Q: What is the starting design, and how does it sit on its target?

A: It is a nanobody against a DUF4160 domain-containing protein from a Planctomycetaceae bacterium. All structures and binding outcomes here are computed, not measured.

Q: So these are the starting sequences?

Target: MTVRKEYRVNGTDNYVIDAVPQADGTYVVYPRLHPPDKHGRGGAHHHLMAGGHICVSAGREPRSAEQAVKIGRCWAEGWSEYNRTGRFPGS

Nanobody: QVQLVESGGGLVQSGDSLRLSCTASGRISSISVLGWYRQAPGKRRELVADIFTAGGTDYADSVKGRFTISRDNTKDTVYLQMNSLKPEDTAVYYCNAFDLFRNEDYWGKGTQVTVSS

This is the structural model for those sequences.
Amino acid sequence: MTVRKEYRVNGTDNYVIDAVPQADGTYVVYPRLHPPDKHGRGGAHHHLMAGGHICVSAGREPRSAEQAVKIGRCWAEGWSEYNRTGRFPGS
Amino acid sequence: QVQLVESGGGLVQSGDSLRLSCTASGRISSISVLGWYRQAPGKRRELVADIFTAGGTDYADSVKGRFTISRDNTKDTVYLQMNSLKPEDTAVYYCNAFDLFRNEDYWGKGTQVTVSS
Repeated sequence: MTVRKEYRVNGTDNYVIDAVPQADGTYVVYPRLHPPDKHGRGGAHHHLMAGGHICVSAGREPRSAEQAVKIGRCWAEGWSEYNRTGRFPGS
Repeated sequence: QVQLVESGGGLVQSGDSLRLSCTASGRISSISVLGWYRQAPGKRRELVADIFTAGGTDYADSVKGRFTISRDNTKDTVYLQMNSLKPEDTAVYYCNAFDLFRNEDYWGKGTQVTVSS
């Protein structure tokens, strides 16, 4: 079952993030609503892929809703910081 | 890659306070969130509190208003201030660090907190 979480970061940045289960037992994490990319850094190194999903290292895909939700919350915090500073934290 | 060392656990009475510390070392620049989990005998490990690199915090409902997570960035240390302790807070408390890009958790060895009635 898809798990949807909503976040508000810094009182200004709204997110709706879906953790979507896959047939292979993994989850794909989609930020359905997020602030626009303020820097336009050429497909930016902010882990949002062209397909609209959050990228993790190959072979490290989440295998539980709990892990997928954690990835989404962490990404939302990082995206807001990237828009403020031009750099995604941990990159 | 990331080492976490907890301290500050112990045996206390109901209503007492304790402060847990967790010092992180190693490849910590990639860590997205630091936090505390706990596991009581016969129960599953549960989130107590976490703190994100950008400063956001989250708490389990059972500890809101009593526990406070904080971070000293100069020491790579996260603290859990536990006030108004209850017997149901008795557990092993584990420090956790999470790397978003690797989807990887790191765990400390845990520190015992026991609250007598």

A: Yes, numbered sequentially rather than by an antibody scheme. The nanobody's Phe52 (CDR2), Phe98 and Leu100 (CDR3) surround Cys74 on a target helix. Its Tyr37, Asn96 and Asp105 bond to the target's Lys70, while residues 101 to 103 hold a target loop at Ser57 and Arg60. Edits are always to the nanobody, and the residues they touch are the target's. Each step is compared with the parent sequence, the best design so far.

Q: Asp58 in CDR2 grazes Arg73, and Leu100 packs against Ile71, Cys74, Trp75 and Phe88. What's the verdict on D58E with L100K?

A: Unfavourable, with weaker predicted binding. Glu58 gains a salt bridge to Arg73, but Lys100 keeps only Cys74, and neighbouring Phe101 loses a backbone bond. A charge probably suits this greasy patch poorly.

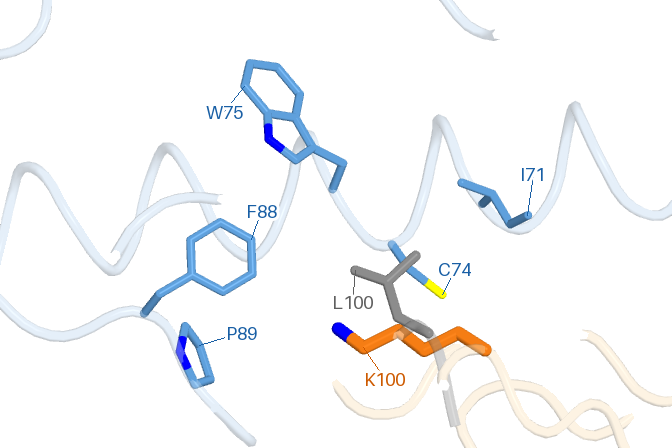
L100K beside Ile71, Cys74, Trp75 and Phe88, with the old side chain gray, the new one orange and target residues blue. Throughout, dashed lines are the polar contacts of just the one model drawn; the description keeps to bonds found in a majority of the models.

Q: Phe52 lies against Arg73, Cys74 and Glu77, and Phe98 against Lys70, Ile71 and Cys74. True or false: F52Q with F98I strengthens binding.

A: False; predicted binding gets much weaker, and no reliable pose emerges. Losing both rings may strip too much cover from the helix.

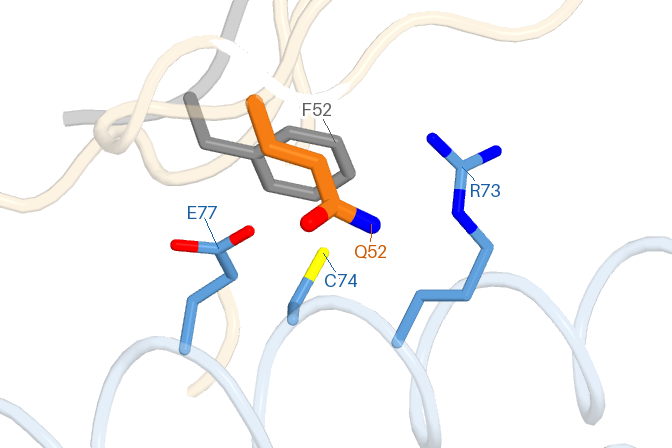
F52Q with Arg73, Cys74 and Glu77.

Q: Assuming a variant with F52W and F98M at those same helix contacts were built, would it beat the parent sequence?

A: Probably not; it is predicted to fall far short, with no dependable pose. Both replacements are hydrophobic, so shape may matter too.

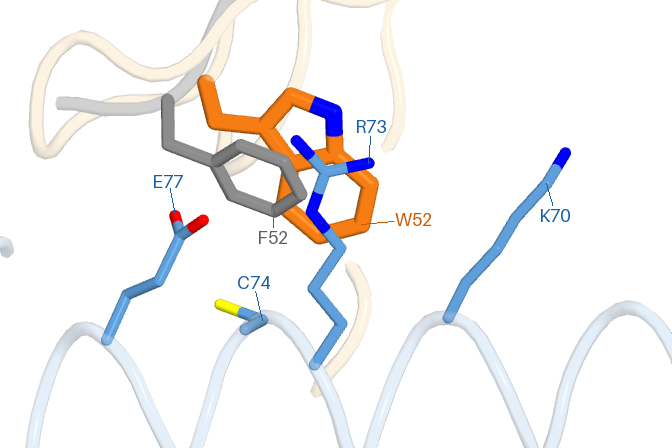
F52W with Lys70, Arg73, Cys74 and Glu77.

Q: Thr57 in CDR2 only brushes Arg73. If T57F and F52E, at the helix-facing ring, were the only differences, would binding remain the same?

A: No, it is predicted to drop sharply, leaving the pose uncertain. Glu52 might be repelled by Glu77, though the edits can't be separated.

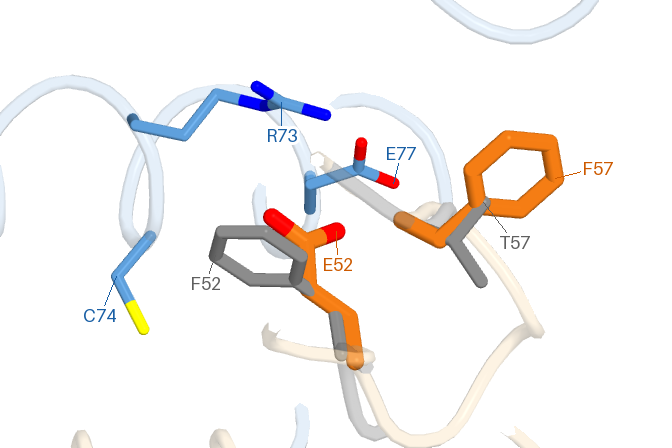
F52E and T57F, laid onto the earlier design's pose, near Arg73, Cys74 and Glu77.

Q: Asn103 hydrogen-bonds with Arg60 and touches Ile71, as Phe98 does. Is F98L with N103V expected to enhance or reduce affinity?

A: Expected to reduce it greatly, with no trustworthy pose. Valine has no side-chain hydrogen bond to offer and leucine lacks the flat ring; either could matter.

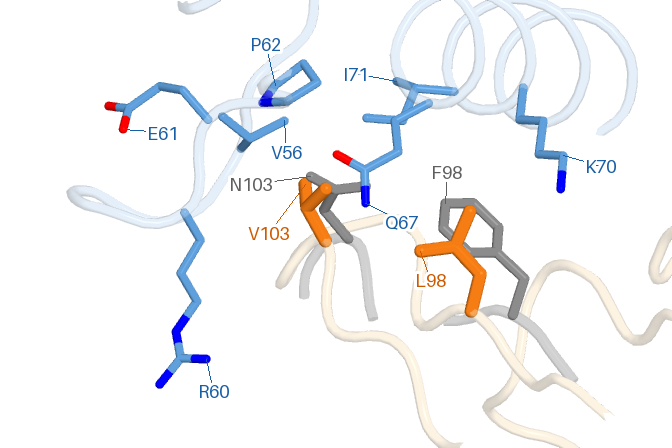
N103V and F98L near Arg60, Gln67, Lys70 and Ile71.

Q: Gly56 in CDR2 skims Glu77. Would a variant with G56R, plus F98W against the helix, outcompete the parent sequence?

A: No, it is predicted to lose badly and finds no convincing pose. Tryptophan may be too bulky, or the loop may need a small residue at 56.

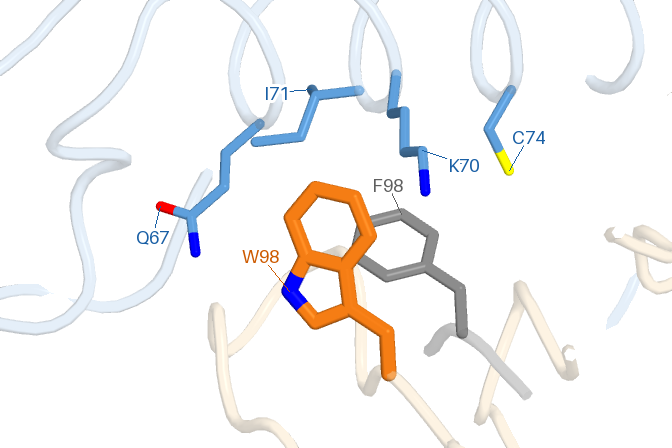
F98W with Gln67, Lys70, Ile71 and Cys74.

Q: Asn96 in CDR3 hydrogen-bonds to Lys70. What's the verdict on N96D together with F52L on the helix?

A: Unfavourable, with weaker modelled binding. Asp96 forms a salt bridge with Lys70, but Leu52 misses Cys74 and Leu100 slips off Trp75. The lost packing plausibly outweighs the new charge pair.

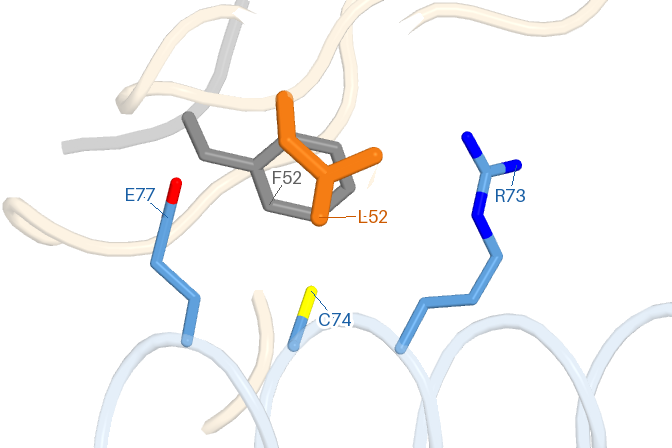
F52L with Arg73, Cys74 and Glu77.

Q: True or false: F52Y with F98L, changing both rings that flank Cys74, strengthens binding.

A: False; computed binding is far weaker and the pose unresolved. Tyrosine adds only a hydroxyl, but its effect can't be told from the leucine's.

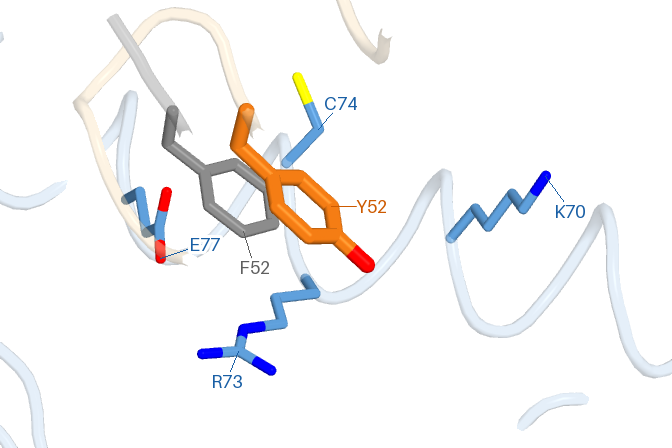
F52Y with Lys70, Arg73, Cys74 and Glu77.

Q: Ser29 in CDR1 has only a glancing contact with Gly90. Would S29Y, paired with F98L on the helix, beat the parent sequence?

A: Probably not; it is predicted to fall far short, without a settled pose. F98L has now fared badly with different partners, suggesting that the ring matters.

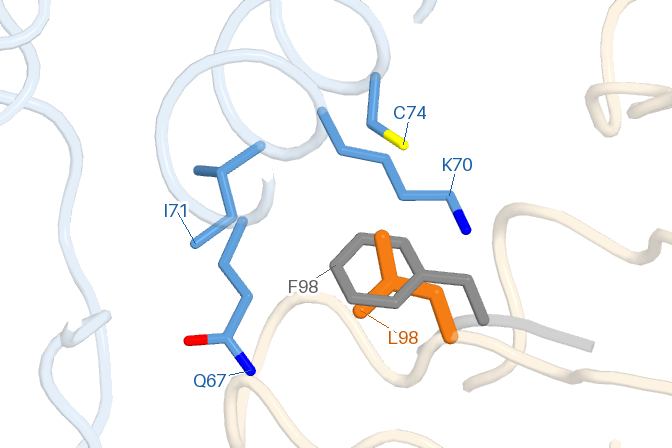
F98L with Gln67, Lys70, Ile71 and Cys74.

Q: Leu100 sits in the hydrophobic patch by Trp75, and Glu104 in CDR3 grazes Arg60. With L100M and E104R, would binding remain the same?

A: No, it is predicted to increase, and both edits enter the parent sequence. Met100 packs against Cys74, Trp75 and Phe88, perhaps helped by its flexibility. Arg104 puts a like charge near Arg60, so the contacts don't readily explain the gain.

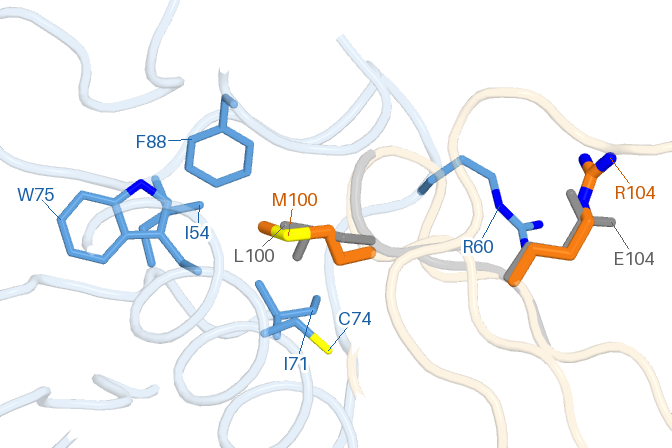
L100M and E104R near Arg60, Cys74, Trp75 and Phe88.

Q: Asp105 forms a salt bridge with Lys70, and Phe52 still covers the helix. Is F52E with D105T expected to enhance or reduce affinity?

A: Expected to reduce it greatly, with no credible pose. The salt bridge can no longer form, but F52E, shared with an earlier large loss, is the likelier cause.

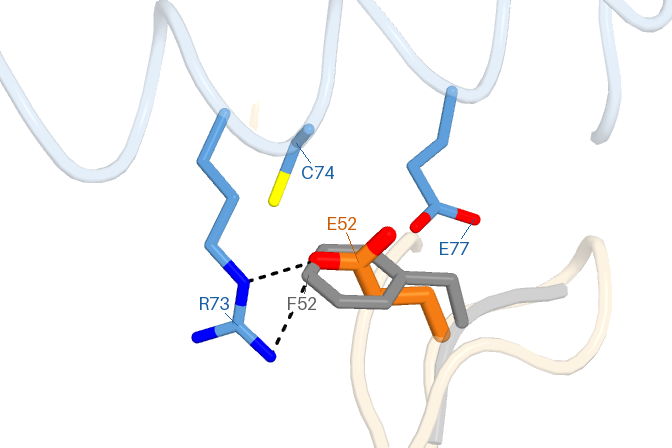
F52E with Arg73, Cys74 and Glu77.

Q: Would G56S, at the fringe of Glu77, with F98I, over Lys70, Ile71 and Cys74, outcompete the parent sequence?

A: No, it is predicted to lose heavily, its placement unclear. Branched isoleucine probably can't reproduce the ring's flat contact, though Ser56 may contribute.

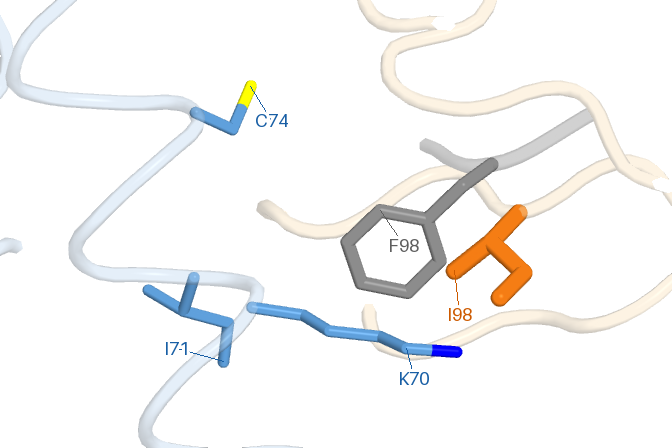
F98I with Lys70, Ile71 and Cys74.

Q: Val33 in CDR1 touches Cys74, and Asp105 still pairs with Lys70. What's the verdict on V33L with D105N?

A: Favourable: predicted binding improves, and both edits are kept. Leu33 stays on Cys74, Asn105 hydrogen-bonds to Lys70, and the nanobody's Asp50 gains a salt bridge to Arg73. Position 105 apparently needs no charge, though neither edit can claim the gain alone.

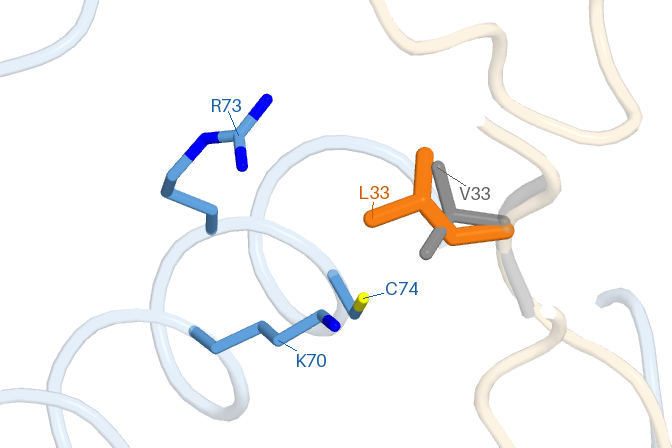
V33L with Lys70, Arg73 and Cys74.

Q: Leu33 rests on Cys74, and Asp58 now has a salt bridge to Arg73. True or false: L33H with D58S strengthens binding.

A: False; modelled binding gets weaker. His33 touches Lys70 and Cys74, while Ser58 offers Arg73 only a hydrogen bond. The lost charge pair, or a polar ring beside Lys70, could be responsible.

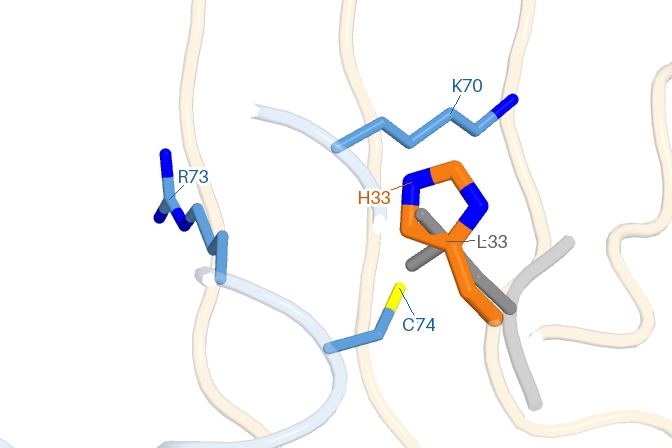
L33H with Lys70, Arg73 and Cys74.

Q: Phe52 and Met100 both touch Cys74, with Met100 also reaching Trp75 and Phe88. Would F52G with M100R beat the parent sequence?

A: Probably not; it is predicted to fall far short, with no reliable pose. Removing a ring and placing a charge in the hydrophobic patch are both plausible causes.

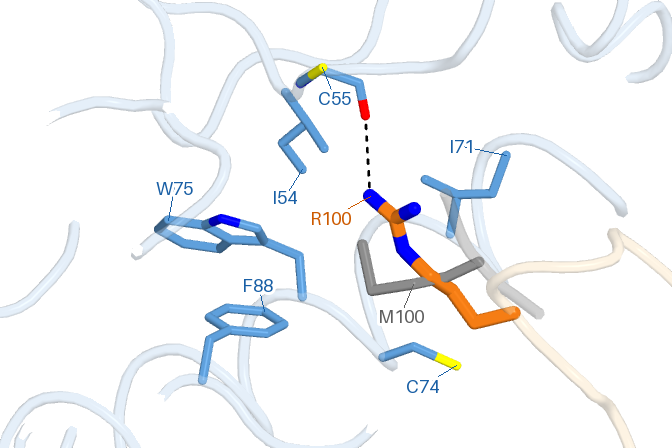
M100R with Ile71, Cys74, Trp75 and Phe88.

Q: Asn103 now bonds to Gln67 as well as Arg60. With N103D, plus F52Y on the helix, would binding remain the same?

A: No, it is predicted to decrease steeply. Tyr52 retains the ring's contacts, but Asp103 loses its hydrogen bonds, and the nanobody's Tyr37 and Asn96 let go of Lys70. New CDR2 bonds to Glu77 don't compensate. Aspartate lacks asparagine's side-chain donor, which may explain the loss.

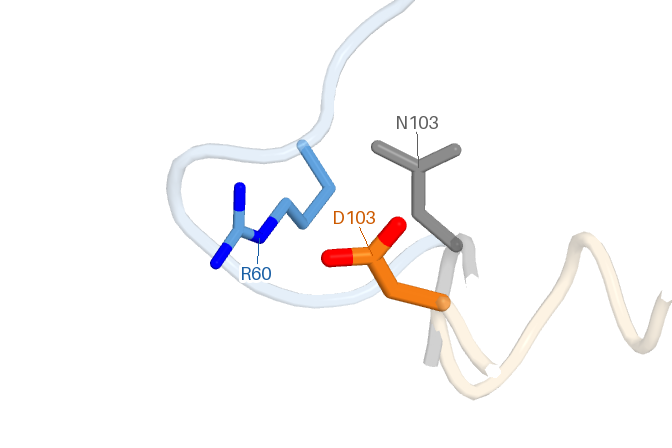
N103D beside Arg60, with the old binder laid onto the new pose.

Q: Leu33 contacts Cys74, and Thr53 in CDR2 contacts Pro89. Is L33A with T53S expected to enhance or reduce affinity?

A: Expected to enhance it, so both are carried forward. Ala33 scarcely reaches the helix, and Ser53 keeps Pro89. The nanobody's Asp50 switches from Arg73 to Lys70, and its Ala54 backbone bonds to Glu77, although Asn105 loses Lys70 and Met100 loses Phe88. Smaller side chains may let CDR2 settle closer.

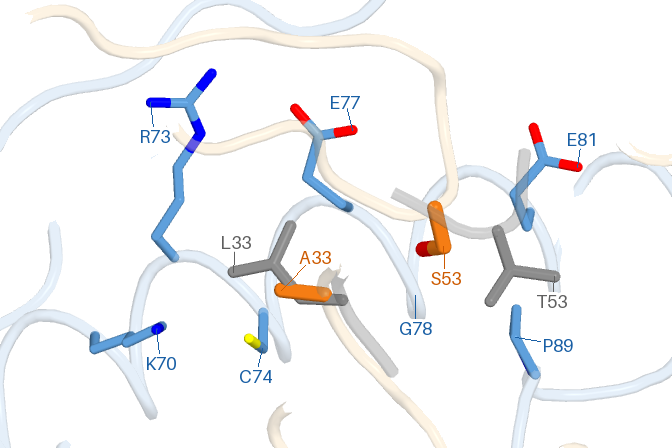
T53S and L33A near Lys70, Cys74, Glu77 and Pro89.

Q: Thr57 brushes Arg73, while Phe101 packs against His47, Phe88 and Gly90 and bonds through its backbone to the target's Ser57. Would T57S with F101H outcompete the parent sequence?

A: Plausibly not; predicted binding is about even, so the parent sequence stays. The nanobody's Ser57 still just brushes Arg73. His101 keeps the backbone bonds and adds a hydrogen bond to His47, perhaps offsetting the lost Gly90 contact.

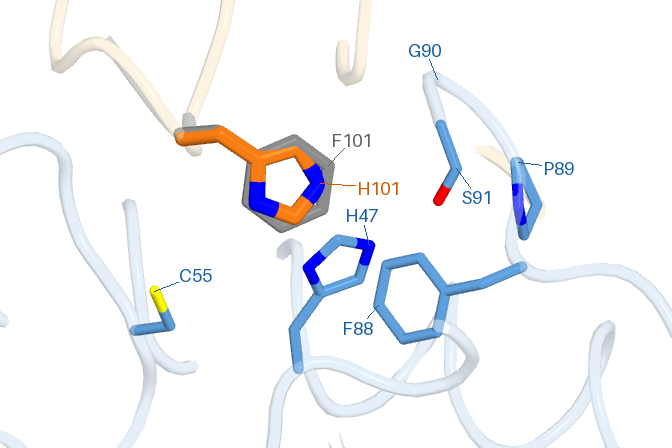
F101H with His47, Phe88 and Gly90.

Q: Which design is best overall?

A: The one carrying V33A, T53S, L100M, E104R and D105N. It is predicted to bind far better than the start, with a confidently modelled interface.

Final sequence: QVQLVESGGGLVQSGDSLRLSCTASGRISSISALGWYRQAPGKRRELVADIFSAGGTDYADSVKGRFTISRDNTKDTVYLQMNSLKPEDTAVYYCNAFDMFRNRNYWGKGTQVTVSS

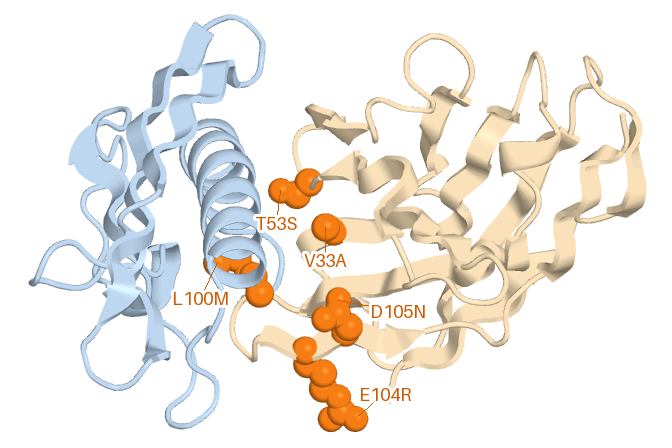
The final complex, with the target pale blue, the binder pale orange and side chains that differ from the start as orange spheres.

Q: What does this target want from a binder?

A: The predictions favor phenylalanine at binder positions 52 and 98, flanking the target's Cys74, and an uncharged, hydrophobic residue such as methionine at 100, against Trp75. They favor polar partners for Lys70, supplied by the binder's Tyr37, Asp50 and Asn96. On the target loop, they favor a ring at 101, either phenylalanine or histidine, and asparagine at 103, with the backbone bonds to Ser57 and Arg60 preserved. Small residues at 33 and 53 go with CDR2 backbone bonds to Glu77.

The predictions argue against replacing either helix-facing phenylalanine, putting a positive charge at 100, or trading packing for a salt bridge. Because every step pairs edits, these preferences for individual positions remain inferences.